Side-chain substitutions in a minibinder against trigger factor

The starting design was a helical minibinder of 92 residues, set against the FKBP-type PPIase domain of trigger factor from Prochlorococcus marinus.

Target sequence: GDIAVVSFKGKYKDSGKEIDGGTSESMDLELEKNKMIPGFVEGIVKMKIGDTKTLNLKFPEDYSHEDSRGKEAIFEVNLKDLKEKELP

Starting design: SETLREVLRRVLRRIRENPGDREVYREAHREAINFVRREGGGVRPHEVFFSFFGVDDVLRARSREEIRRILREESLSERFIELIVEAVDEIR

Predicted structure:
């Protein structure tokens, strides 16, 4: 599976407040994983290297992450690179 | 000075002792995020954020390998995964 190297900044839609820990200057994201935020990975797989996109997402009501539970969020994502996962 | 593993042990014990308590989860998450921002420790704030989506399953897991399996679904660094494994093992 491919790995996307992304930067992102997440904010709650209703307040505009930054999602605590929902920001990164660089994350190696395995595109076949990280399905806990519906639409996050799906939005990234459509991007080209160098693209910046705004993703409008909603956290499920049943997440244990209290501050995110049931909230709508806006993620500004930049795709910095694509890498092939190296298997052992 | 306190280590990230010691912080994780403390916050995870608090969650296990207060299952479903929304304020306890919020405070635990904030404490871990703030520690990582301040001290670094080779772990980034987004890793804490993503790990908390599986925290109840991690605390219910019956083996180190089960914990690893849960956390490896979140694209976390192996360093952070092992810190969580160690912290959970220590609170049992």
């Amino acid at each position: 599976g491919d790995i996307a190297v992304v930067s992102f900044k997440g904010k709650y839609k209703d307040s505009g407040k930054e999602i605590d820990g929902g920001t990164s200057e660089s994350m190696d994201l395995e595109l076949e994983k990280n399905k806990m935020i519906p639409g996050f990975v799906e939005g990234i797989v459509k991007m080209k290297i160098g693209d910046t996109k705004t993703l409008n997402l909603k956290f499920p009501e049943d997440y244990s992450h209290e501050d995110s539970r049931g909230k709508e969020a806006i993620f500004e994502v930049n795709l910095k690179d694509l890498k092939e996962k190296e298997l052992p | 000075s306190e280590t990230l593993r010691e912080v994780l042990r403390r916050v995870l014990r608090r969650i296990r002792e207060n299952p479903g308590d929304r304020e306890v989860y919020r405070e635990a998450h904030r404490e871990a995020i703030n520690f990582v921002r301040r001290e670094g420790g080779g772990v980034r704030p987004h890793e804490v954020f993503f790990s908390f989506f599986g925290v109840d399953d991690v605390l219910r897991a019956r083996s180190r390998e089960e914990i690893r399996r849960i956390l490896r679904e979140e694209s976390l660094s192996e360093r952070f995964i092992e810190l969580i494994v160690e912290a959970v093992d220590e609170i049992r």

All structures were computed rather than measured, as was every verdict on whether a substitution strengthened, weakened or maintained binding.

The binder sat mostly on loops. Its helix 2 formed salt bridges from R22, R26 and R37 to target E66, D67 and D20, respectively. Helix 3 laid F49, F50 and F53 against a largely hydrophobic patch that included target I37 and F59. Helix 4 and the following loop ran beside target K33, N34 and M36. This design was the first lead.

1. The binder substitution F49Y, in helix 3, was predicted to be very harmful. F49 had rested against target I19, G21, G22, I37, F59 and H65, whereas the tyrosine variant could not be placed reliably. This mostly nonpolar site may fit a phenyl ring too closely to accept an added hydroxyl. F49 stayed.

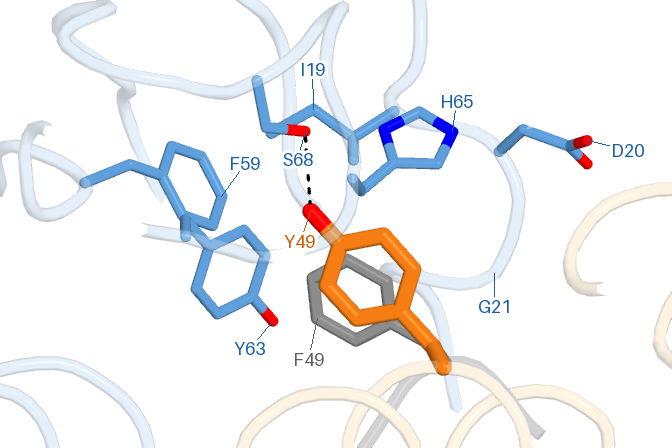
Binder F49Y, with the old side chain gray, the new one orange, and target residues including I19, F59 and H65 blue. These views use one predicted model apiece and draw its polar contacts as dashes; some don't hold up in repeat predictions, and the text doesn't count them.

2. In helix 4, E74V was predicted to be harmless, leaving binding about the same. The glutamate had leaned on target M36, while valine only grazed target N34 and M36. Nearby, some hydrogen bonds were lost, but binder E73 gained a backbone bond to target K35. The charge at position 74 seemed dispensable, though valine was not adopted.

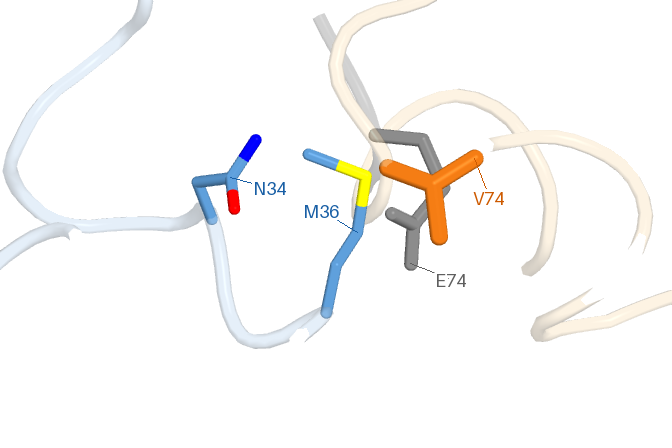
Binder E74V beside target N34 and M36.

3. S75N, in the loop after helix 4, was predicted to be harmful. Serine had hydrogen-bonded to target N34 and the backbone of target E30. Asparagine bonded instead to the backbone of target D28 and touched target L29, N34 and M36, while binder R72 and E73 lost backbone bonds. The longer side chain may have displaced this segment, and it was dropped.

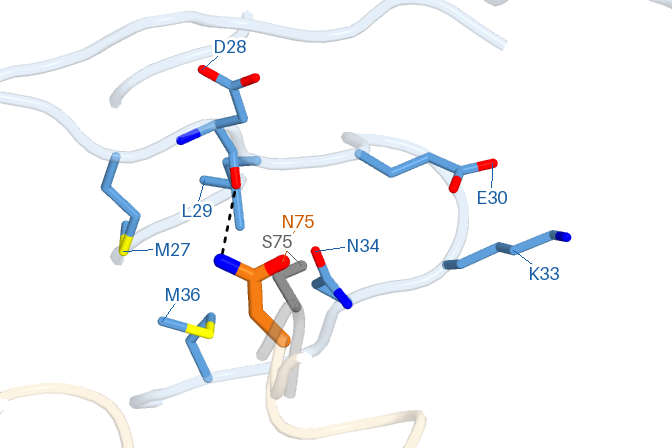
Binder S75N among target D28, L29, E30, N34 and M36.

4. The prediction for R22H, in helix 2, was a harmful effect. Histidine still touched target E66 and R69, and it replaced a close approach of like charges with a hydrogen bond to the latter. However, the salt bridge to target E66 disappeared, as did the hydrogen bonds of binder S75. These losses probably outweighed the gain, and R22 remained.

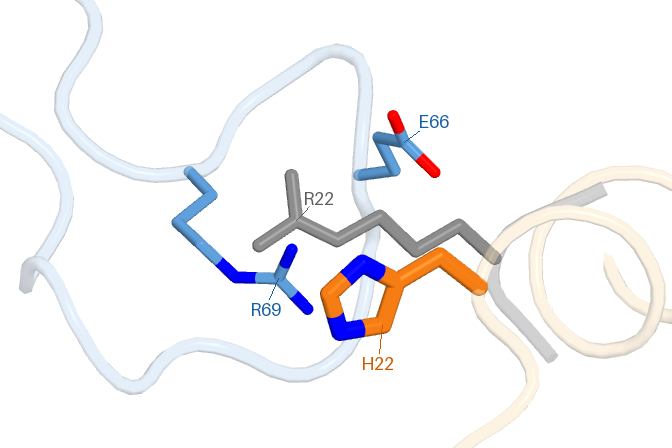
Binder R22H with target E66 and R69.

5. Adding a hydroxyl in helix 3 through F53Y was predicted to be harmful. Phenylalanine had contacted target M36, I37, F59, Y63 and H65. Tyrosine kept only target Y63 and added a backbone hydrogen bond to target S64. The cost of burying a polar group may have turned the ring away from the hydrophobic patch. The starting design remained the current lead.

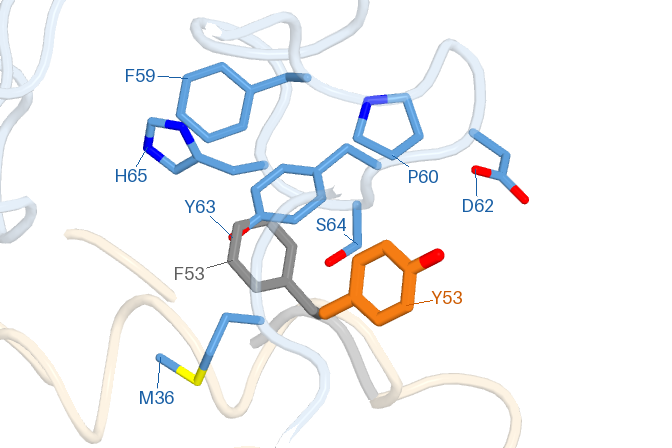
Binder F53Y near target M36, F59, Y63, S64 and H65.

6. H29F, in helix 2, was predicted to be very helpful. Phenylalanine lay against target D20 and H65 as histidine had, but without the hydrogen bond to the latter. Elsewhere, binder R26 reached target E66 and binder F49 gained packing and a backbone bond with target Y63, while some other contacts lapsed. A nonpolar ring is cheaper to strip of water, which may have mattered more than the lost bond. This variant became the current lead.

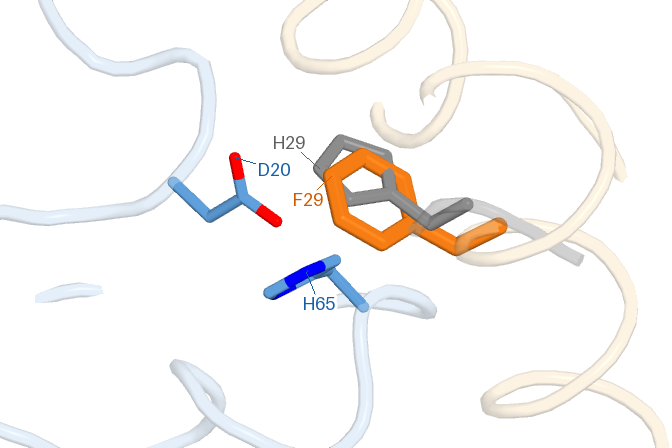
Binder H29F against target D20 and H65.

7. Made on that lead, F49M was predicted to be harmful. Methionine kept target G21 and F59 and the backbone bond to target Y63, and it reached target G22. It gave up the ring's packing against target I19, Y63, H65 and S68. A slim, flexible chain apparently could not fill the site as the flat ring did, so hydrophobicity alone seemed insufficient. F49 was retained.

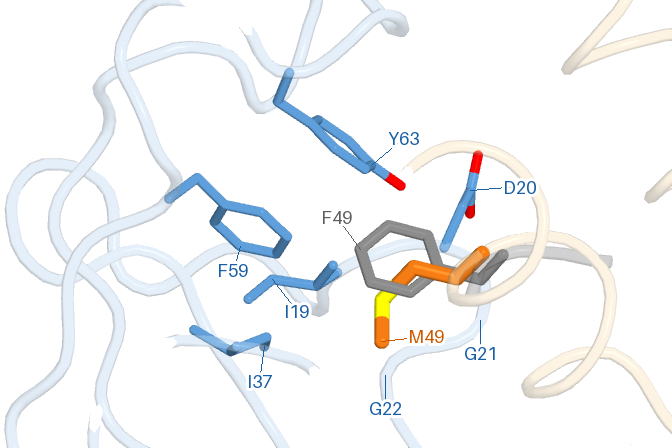
Binder F49M among target I19, G21, G22, F59 and Y63.

8. In helix 3, F52H was predicted to be severely harmful. In the current lead, F52 lay along target Y63, S64 and H65. With histidine, no dependable model of the complex emerged, and the variant was discarded. This target loop may need a nonpolar face to rest on, although there were no new contacts to confirm that.

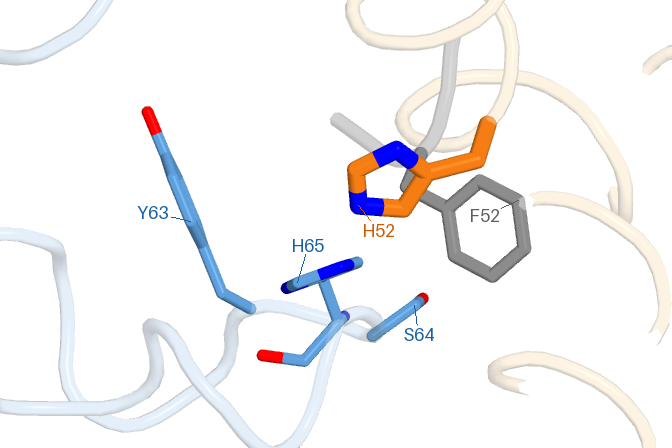
Binder F52H beside target Y63, S64 and H65.

9. E73D shortened a helix 4 side chain by one carbon and was predicted to be very harmful. Glutamate had held target K35 through packing, a salt bridge and a backbone-to-backbone hydrogen bond. Aspartate merely brushed target K33, N34 and K35, and binder R72 and S75 also lost hydrogen bonds. Since the charge was unchanged, reach or local helix geometry was the likely cause. E73 stayed.

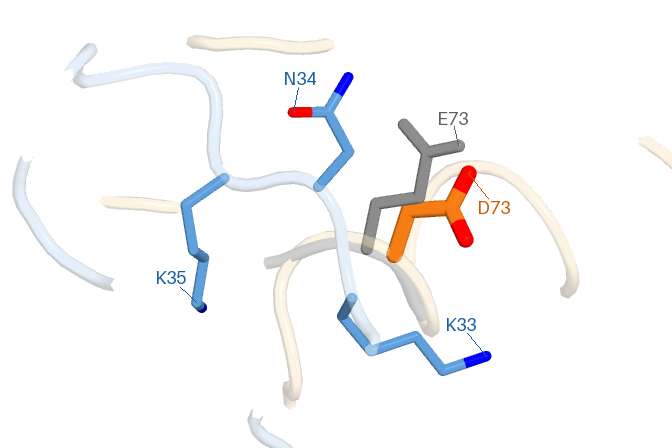
Binder E73D alongside target K33, N34 and K35.

10. A strongly harmful effect was predicted for S75F. In the current lead, serine touched target M27 and M36 and bonded to the backbone of target D28. Phenylalanine found hydrophobic partners in target M27, L29 and V41, but lost that bond, and binder R72 and E73 lost their backbone bonds. Its bulk probably pried the neighbouring segment away, and it was not kept.

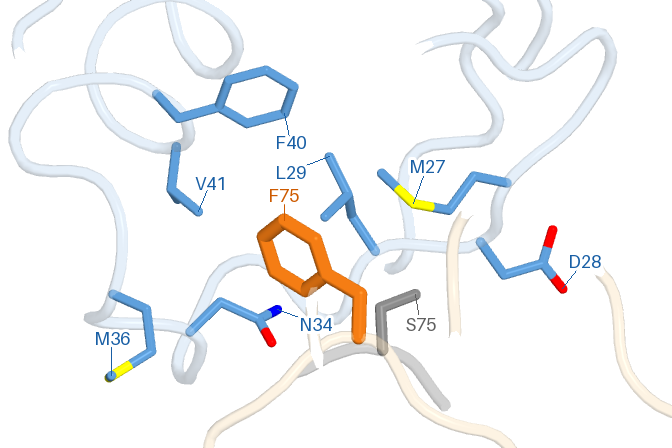
Binder S75F near target M27, D28, L29, M36 and V41.

11. F52R put a positive charge in helix 3 and was predicted to be very harmful. Where phenylalanine had covered target Y63, S64 and H65, arginine yielded no trustworthy arrangement. Together with the histidine result, this suggested that polar side chains suit the position poorly. The current lead kept F52.

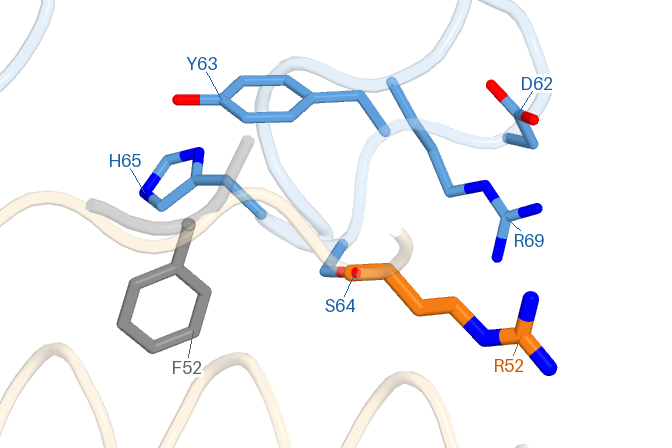
Binder F52R, overlaid on the earlier design's pose, with target Y63, S64, H65 and R69.

12. Further along helix 3, D56H was predicted to be highly harmful. Aspartate had hydrogen-bonded to target S64, which histidine scarcely touched, and binder F49 lost contact with target S68. A compact hydrogen-bond acceptor may have been needed to secure this loop. D56 remained.

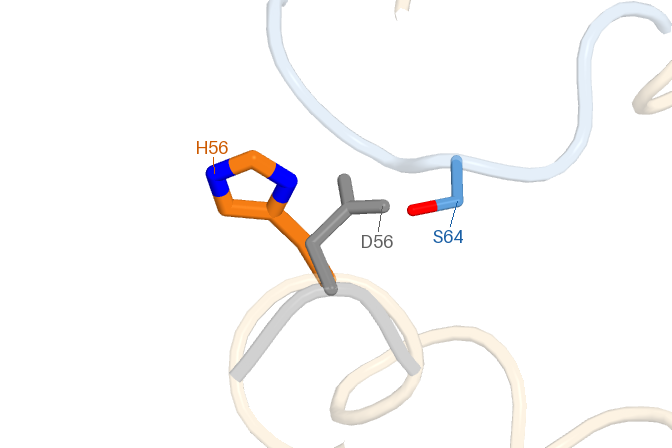
Binder D56H next to target S64.

13. Removing the side chain with S75G was predicted to be very harmful. Serine's packing and its bond to target D28 gave way to a complex too uncertain to interpret. Glycine lacks the hydroxyl and loosens the backbone, and either could have contributed. Serine, small yet able to hydrogen-bond, was kept.

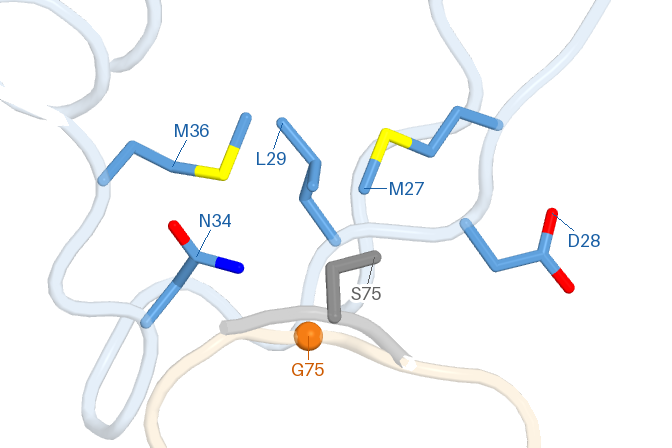
Binder S75G with target M27, D28, N34 and M36.

14. E74W, in helix 4, was predicted to be helpful. In the current lead, glutamate had bonded to the backbone of target M36, whereas tryptophan lay against both target M36 and Y63. Binder F49 and F52 gave up their contacts with target Y63, and binder F52 gained a backbone bond to target H65. The broad indole probably helped by spanning two target loops. This variant, carrying H29F as well, became the current lead.

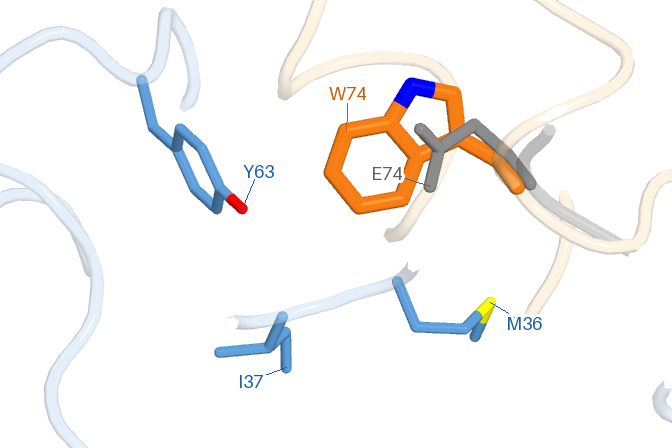
Binder E74W near target M36, I37 and Y63.

15. Compared with that lead, W74L was predicted to be harmful. Leucine touched target K35 in place of target M36 and Y63, and binder F52 and F53 lost their backbone bonds to target H65 and S64. Like valine earlier, leucine was hydrophobic but apparently too small to bridge the loops. W74 was retained.

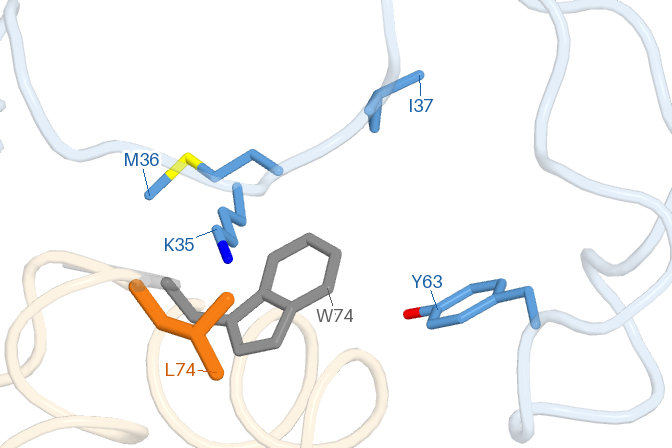
Binder W74L among target K35, M36, I37 and Y63.

16. H46I, in helix 3, was predicted to be severely harmful. Histidine had nestled against target F8, S24 and M27 and hydrogen-bonded to that serine, while the isoleucine variant had no reliable placement. A branched aliphatic chain offers neither the bond nor a flat ring, which may explain the result. H46 stayed.

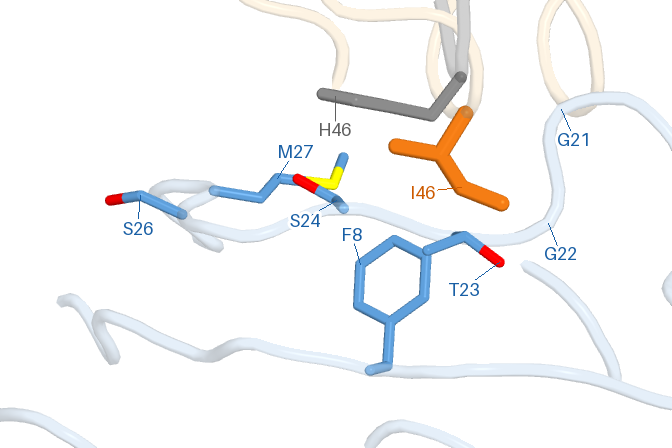
Binder H46I beside target F8, S24 and M27.

The best design overall carried H29F and E74W. It was predicted to bind far better than the starting design, and its interface was modelled with confidence.

Final design: SETLREVLRRVLRRIRENPGDREVYREAFREAINFVRREGGGVRPHEVFFSFFGVDDVLRARSREEIRRILREWSLSERFIELIVEAVDEIR

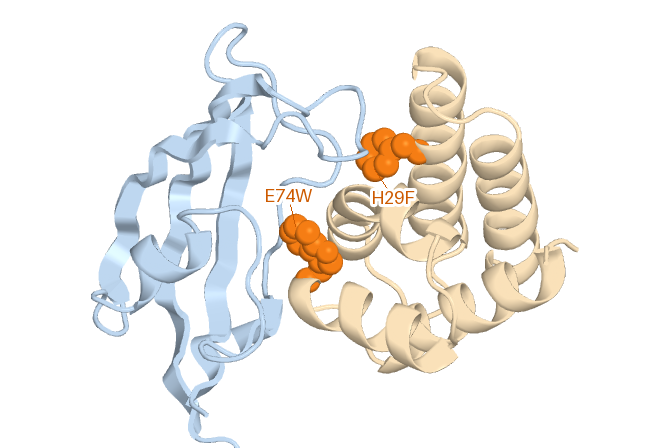
The final complex, with the target pale blue, the binder pale orange, and the substituted binder side chains F29 and W74 as orange spheres.

Against this target, the predictions favored an aromatic core: phenylalanine at binder positions 49 and 53 on the patch around target F59, phenylalanine at 29 and 52 against target H65, and tryptophan at 74 across target M36 and Y63. Binder F50 also lay in this core but was never varied.

Around the core, they favored polar side chains of particular size. Binder H46 and D56 hydrogen-bonded to target S24 and S64, binder R22 paired with target E66, binder E73 lay along target K35, and binder S75 bonded to the backbone of target D28. They argued against adding hydroxyls or other polar groups to the core phenylalanines, trading interface rings for aliphatic chains, shortening binder E73, and making position 75 either larger or smaller than serine.